Interviewer: How can a nanobody grip a site that mixes charged and greasy helical side chains with a strand's polar backbone? That is the problem posed by this DUF2634 domain-containing protein from Eubacteriales.

The target is: MQDIKFDFNNSIIIKNNDVIKIEDNEQILQNIKIEMLTNEGDVFYDLEFGYSLYDFLHREINEMLIHEIRHRIITKLSRRPYVDSSSINIQSKQKTDKLIFNVRFYINEYFSEITLLLDRVKVEVI

The starting nanobody is: QVQLQESGGGLVQAGGSLRLSCAVSGSSFSISDMGWYRQAPGKQREFVASILRSGGALYRDSVKGRFTISRDNAKNTVYLQMNSLKPEDTAVYYCNAAFYTGGEWSNAKVYWGQGTQVTVSS

Backbone model:
């Protein structure tokens, strides 16, 4: 396991004893993707980290589920100071037993896009 | 051009009530959901409540039983009835709306209003 430590309040990442400043929007985006794949409570130094998207995998796909997931995404993105909450744009699509969310937003001045795929067994983040 | 306008904020004593309104104007009549978020100074924006066109509502746990969201589809307006207000409810309240854009994707764009201040004094 790599030695990775995140401190978004101070914009610092430590990786293999190197100090990396999180002004790099690609590293911020990667941390957001990691959070999407994480359940709240799984990260011992930050118990609020994580989207807990795996909680939705056993639910019947319907309008209310899509609604709940959308607002979970908006809530978690809006907590990050570098994310422009006014730029958040989420599209959703249901295909058979899969949900697809296209999530668009700005990190500072940089446009970012993430695709979430949820099915009965897994969460994928692209 | 889509515009969201909040109203109904103000100063109220703890235990009191306020009713927020958010009117949506512009080119689209196909609103999929509408909702409310709030942000106190120095704090992160947090979800309060949202409501689907079909009437299904979702609430933040801390406001369940005290707040009621409703919508008037003829007026493209969402309401937040806030009862038993606490000082912790003090924040700028932001309306949001998502519009159905057609095609194979639903709920494409999320828009925000400018906010209305709610202040609950003890």
């Amino acid at each position: 396991m790599q030695d990775i430590k995140f401190d978004f309040n101070n914009s610092i990442i430590i990786k293999n004893n190197d100090v990396i400043k999180i002004e790099d929007n690609e590293q911020i985006l990667q941390n957001i993707k990691i959070e999407m794949l994480t359940n709240e409570g799984d990260v011992f130094y930050d118990l609020e980290f994580g989207y807990s998207l795996y909680d939705f995998l056993h639910r019947e796909i319907n309008e209310m589920l899509i609604h709940e997931i959308r607002h979970r995404i908006i809530t978690k993105l809006s907590r990050r100071p570098y994310v422009d909450s006014s730029s958040i744009n989420i599209q959703s699509k249901q295909k058979t037993d899969k949900l697809i969310f296209n999530v668009r937003f700005y990190i500072n001045e940089y446009f970012s896009e993430i695709t979430l795929l949820l099915d009965r067994v897994k969460v994928e983040v692209i | 051009q889509v515009q969201l306008q909040e109203s109904g904020g103000g100063l109220v004593q703890a235990g009191g009530s306020l009713r927020l309104s958010c009117a949506v104007s512009g080119s689209s009549f196909s609103i999929s959901d509408m909702g409310w978020y709030r942000q106190a100074p120095g704090k992160q924006r947090e979800f309060v409540a949202s409501i689907l066109r079909s009437g299904g509502a979702l609430y933040r746990d801390s406001v369940k039983g005290r707040f009621t969201i409703s919508r008037d589809n003829a007026k493209n307006t969402v309401y937040l009835q806030m009862n038993s207000l606490k000082p912790e409810d003090t924040a700028v309240y932001y309306c949001n709306a998502a519009f159905y854009t057609g095609g194979e994707w639903s709920n494409a764009k999320v828009y925000w209003g400018q906010g209305t201040q709610v202040t609950v004094s003890s």

Designer: The structures and binding verdicts here are computed, with no experiment behind them. Numbering runs sequentially along each chain, not by an antibody scheme. Changed residues are always the binder's, and the residues they touch are the target's.

Interviewer: What does L52E+S106F do?

Designer: In CDR2, L52 rests against E63, M64 and H67; in CDR3, S106 pairs backbones with S92. The step is predicted to be neutral and is dropped. E52 sits near like-charged E63 and F106 loses the pairing, perhaps offset by a new salt bridge from binder R53 to E63.

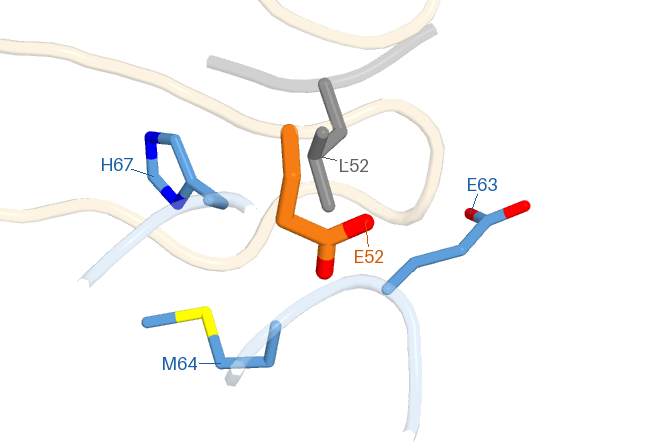
L52E is shown with the old side chain gray, the new one orange and target E63, M64 and H67 blue. Only one of the repeated predictions is pictured each time, with dashes for its possible hydrogen bonds; a bond that most other predictions lack is treated as absent in the text.

Interviewer: And D33S+L52K+N107W+A108H?

Designer: D33 in CDR1 salt-bridges R70 and hydrogen-bonds H67, L52 lies on that helix, and CDR3's N107 and A108 graze the strand. This ranks far worse. No reliable pose emerges, so the cause stays open.

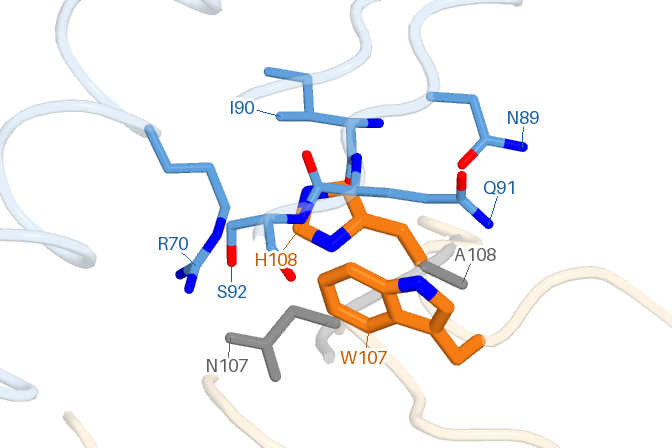
A108H+N107W is overlaid on the earlier pose, beside target R70 and N89 to S92.

Interviewer: What about L58S+S106W+N107D+K109R?

Designer: CDR2's L58 covers M64, H67 and E68, while S106, N107 and K109 run along the strand. Binding is predicted to be weaker. W106 reaches N62, E63, I66 and K93, D107 hydrogen-bonds Q91, and R109 stays on N89. However, little S58 hardly reaches the helix, which may outweigh those gains.

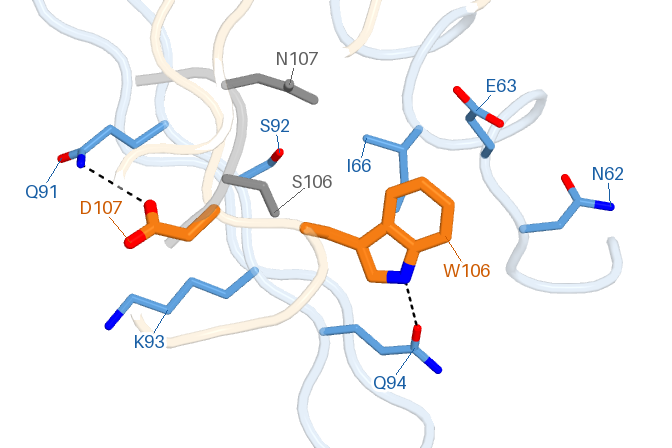
S106W+N107D appears with target N62, E63, I66 and Q91 to Q94.

Interviewer: How does D33Y+W105Q fare?

Designer: D33 pairs with R70, and CDR3's W105 spreads over Q91, S92, K93, I100 and N102. The predicted effect is strongly negative, with no dependable pose. Losing the charge, the broad ring or both could be responsible.

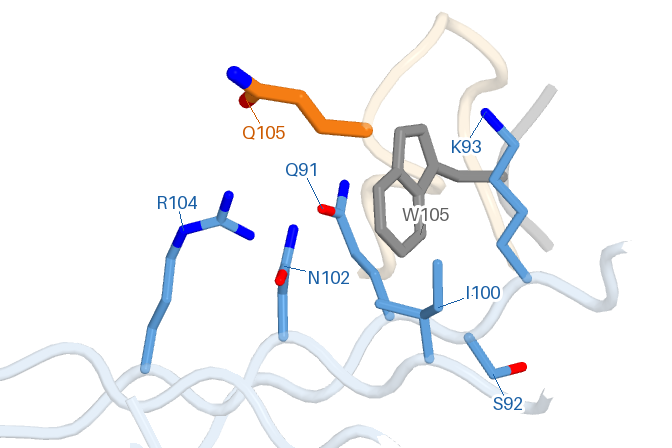
W105Q is overlaid on the earlier pose, near target Q91, K93, I100 and N102.

Interviewer: And S106I alone?

Designer: S106 holds S92 through its backbone. This ranks better and becomes the running best. I106 keeps the same bond, so contacts don't explain the gain; a beta-branched side chain may favor the extended shape that pairing needs.

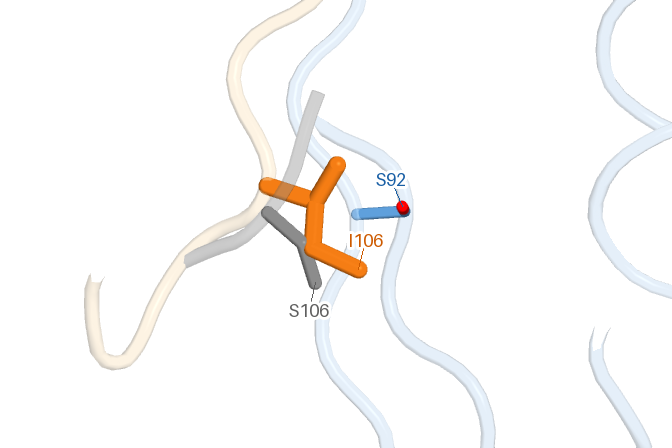
S106I is shown beside target S92.

Interviewer: What comes of A98L+A108Q?

Designer: In CDR3, A98 has no stable partner and A108 pairs backbones with I90. The variant is predicted to bind more tightly, and both changes stay. L98 meets R70 and I74, while Q108 keeps the pairing and hydrogen-bonds R70. The longer side chains probably fill space the alanines leave empty.

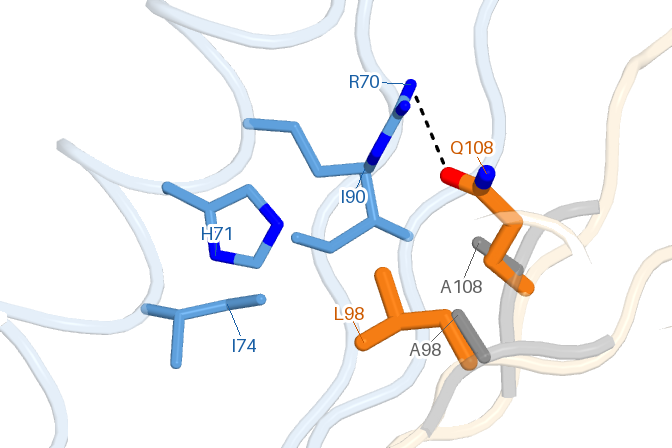
A98L+A108Q appears with target R70, H71, I74 and I90.

Interviewer: What about E104R?

Designer: E104 in CDR3 salt-bridges K93. The change is predicted to be deleterious. R104 finds no lasting contact, as expected when a positive charge replaces a negative one beside lysine.

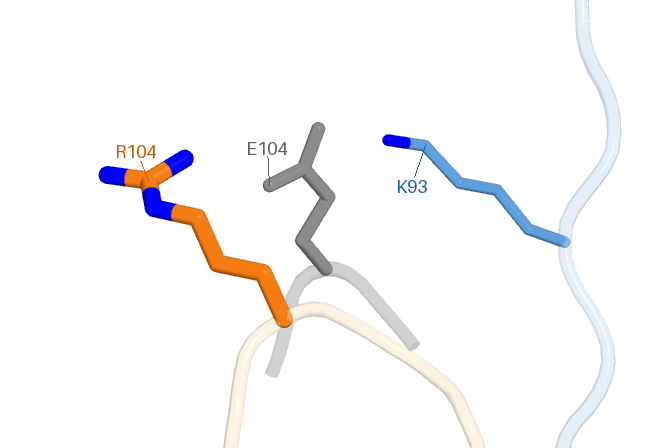
E104R is shown beside target K93.

Interviewer: And L52W+L58Y?

Designer: L52 touches E63, M64 and H67, and L58 now leans on E68. This ranks far worse than the running best. The rings keep those partners and Y58 adds a hydrogen bond to R72, but binder S54 lets go of E63, and binder L98 of R70. The bulk may disturb how the helix sits.

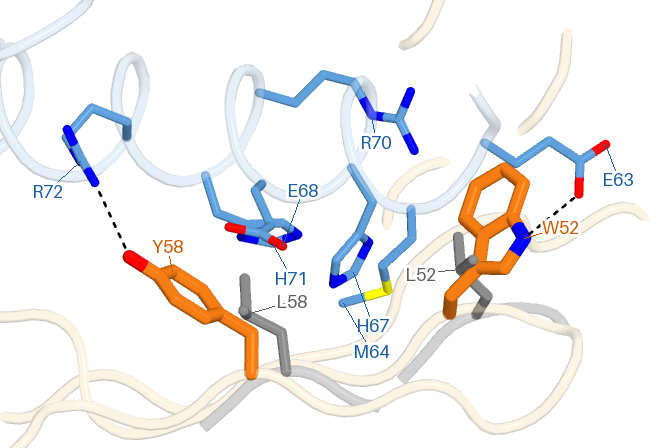
L52W+L58Y appears with target E63, M64, H67, E68 and R72.

Interviewer: What does S30I do?

Designer: S30 in CDR1 has no consistent contact. The design ranks about the same, and serine stays. Isoleucine finds no partner either, probably because it lies outside the interface.

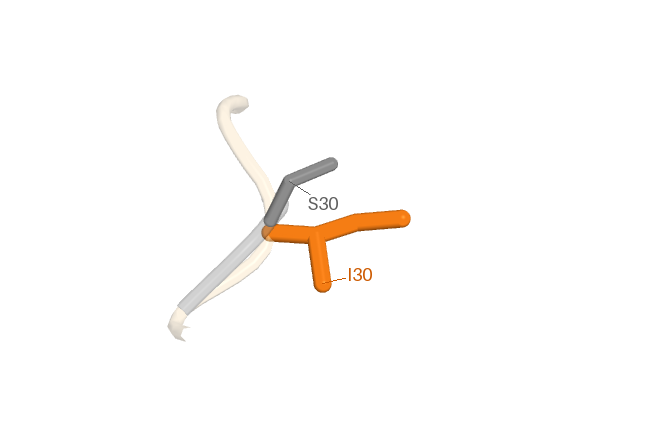
S30I is shown with no target residue close enough to draw.

Interviewer: How about D33Y+L58N+W105H+I106S?

Designer: D33 holds R70 and H71, L58 touches E68, W105 covers the strands and I106 pairs with S92. Binding is predicted to be much weaker. Without a trustworthy pose, no single change can be blamed.

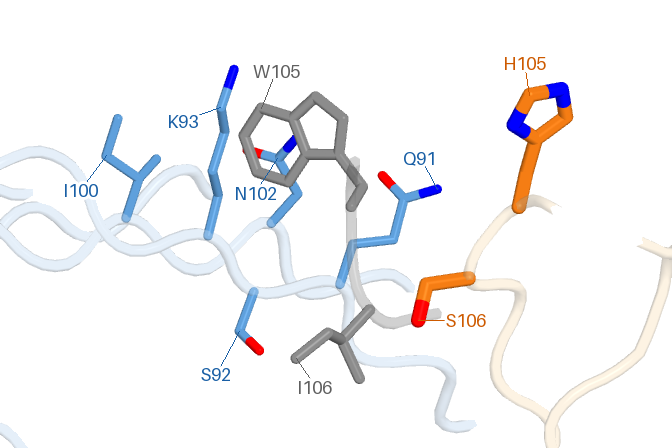
W105H+I106S is overlaid on the earlier pose, near target Q91 to K93, I100 and N102.

Interviewer: And Y100E+T101R+G102R+N107D?

Designer: Of these CDR3 residues, only N107 engages steadily, hydrogen-bonding N89 and touching Q91. The predicted effect is positive, and all four carry forward. D107 keeps those contacts, the other three remain free, and binder Q108 gains a backbone hydrogen bond to N89. The loop may settle differently, but the cause is unclear.

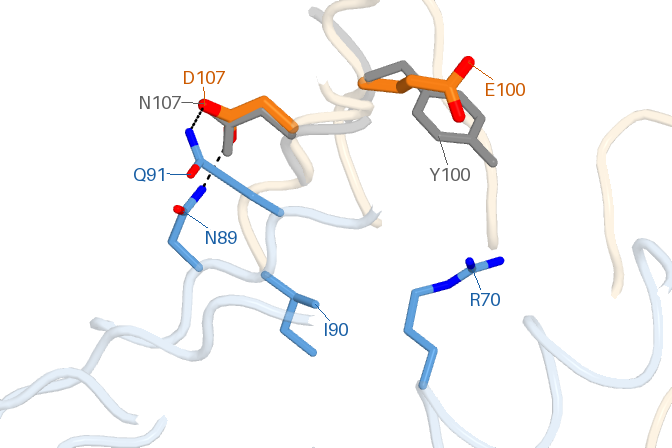
Y100E+N107D appears with target R70, N89, I90 and Q91.

Interviewer: What happens with N96Y?

Designer: N96, at the base of CDR3, only brushes H71. The step ranks far worse. Y96 makes no stable contact, and binder D33 and Y37 both lose their hydrogen bonds to H71, suggesting that the ring crowds this polar network.

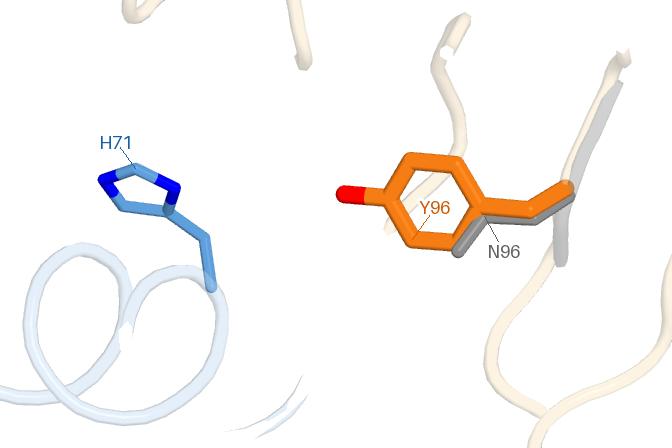
N96Y is shown beside target H71.

Interviewer: And L52V+A57L?

Designer: In CDR2, L52 touches E63 and H67, and A57 skims M64. The pair is predicted to be neutral and is not kept. V52 still meets H67 and L57 remains peripheral, so a smaller aliphatic residue seems tolerable at 52.

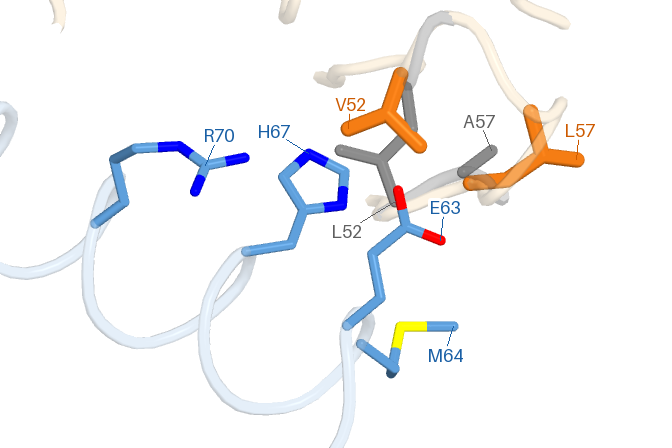
L52V+A57L appears with target E63, M64, H67 and R70.

Interviewer: What about G56L+N96D+L98F+E104S?

Designer: CDR2's G56 and CDR3's N96 graze the helix, L98 sits on R70 and I74, and E104 pairs with K93. The predicted effect is strongly negative. L56 and D96 stay marginal and F98 adds H71, but S104 loses the salt bridge and binder V110 leaves I74. Lost charge pairing and crowding are both plausible causes.

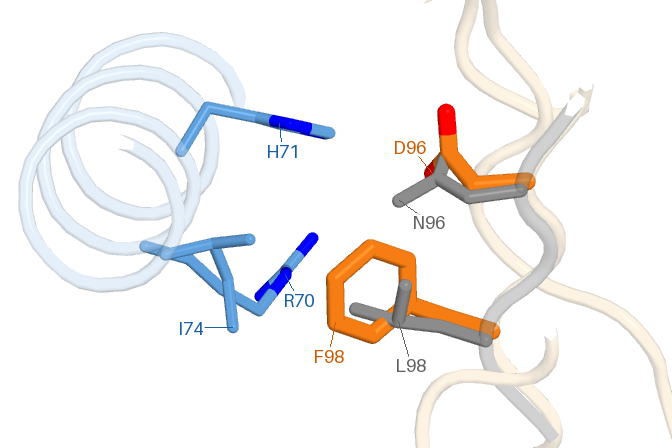
N96D+L98F appears with target R70, H71 and I74.

Interviewer: How does D33Y+G56A fare?

Designer: D33 bonds to R70 and H71, while G56 skims M64 and H67. It is predicted to bind far more weakly. Y33 touches only H67, A56 has no steady partner, and binder Y37 and S50 lose their hydrogen bonds to H71. Tyrosine presumably cannot stand in for a compact carboxylate.

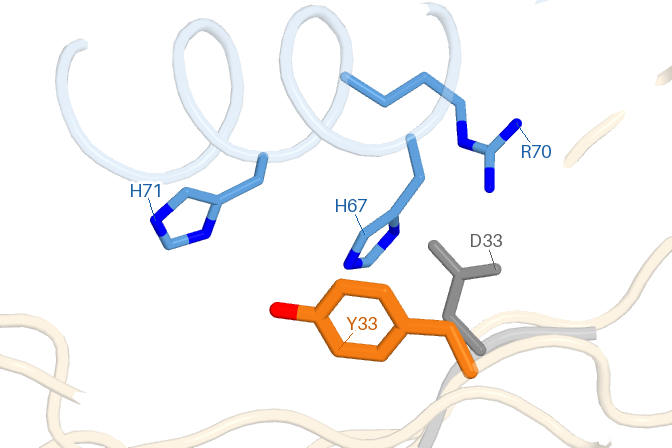
D33Y is shown with target H67, R70 and H71.

Interviewer: And D33Y+G56S?

Designer: The same starting contacts are involved, and this also ranks far worse. Y33 again trades R70 and H71 for H67, while S56 grazes M64. The shared D33Y is the likelier cause, though it never appears alone.

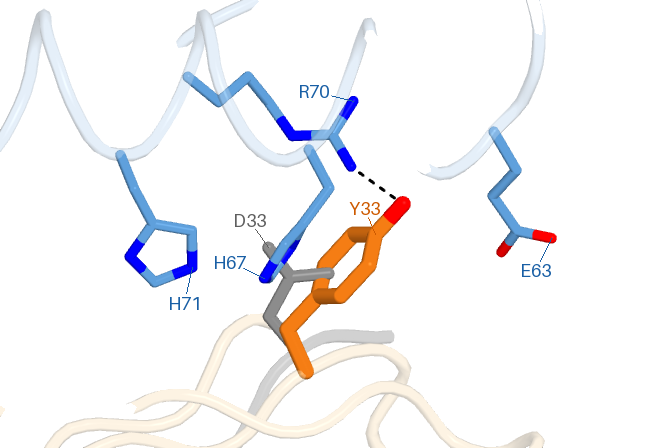
D33Y is shown with target E63, H67, R70 and H71.

Interviewer: What about L52H+W105Q+D107W+V110T?

Designer: L52 touches E63 and H67, W105 and D107 hold the strands, and CDR3's V110 meets I74 and pairs backbones with I88. The step is predicted to be highly deleterious. The pose shifts: H52 hydrogen-bonds E63 and T110 bonds to R70 and N89, but Q105 and W107 disengage. The new polar bonds apparently cannot replace the original grip on the strands.

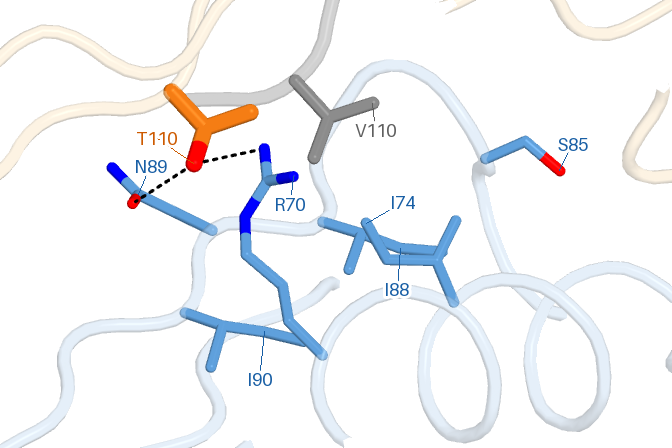
V110T is shown with target R70, I74, S85 and I88 to I90.

Interviewer: Which design is best overall?

Designer: The one carrying A98L+Y100E+T101R+G102R+S106I+N107D+A108Q, which ranks far better than the start and has a confidently predicted interface.

Its sequence is: QVQLQESGGGLVQAGGSLRLSCAVSGSSFSISDMGWYRQAPGKQREFVASILRSGGALYRDSVKGRFTISRDNAKNTVYLQMNSLKPEDTAVYYCNALFERRGEWIDQKVYWGQGTQVTVSS

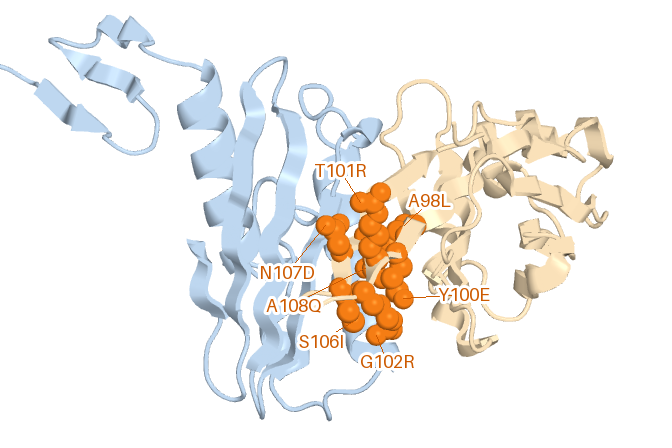
The whole complex shows the target pale blue, the binder pale orange and the changed side chains as orange spheres.

Interviewer: What does this target want from a binder?

Designer: On the helix, the predictions favor a compact acid at binder 33 facing target R70 and H71, with binder Y37 and S50 also hydrogen-bonding H71. They favor moderate aliphatic side chains at 52 and 58, and nonpolar cover for target I74 from binder L98, V110 and W112.

Along the strand, they favor backbone pairing through binder I106, Q108 and V110, a broad tryptophan at 105, and an acid at 104 opposite target K93. They disfavor a positive charge at 104, tyrosine at 96, paired aromatics at 52 and 58, and every combination tried that replaces binder D33 or W105.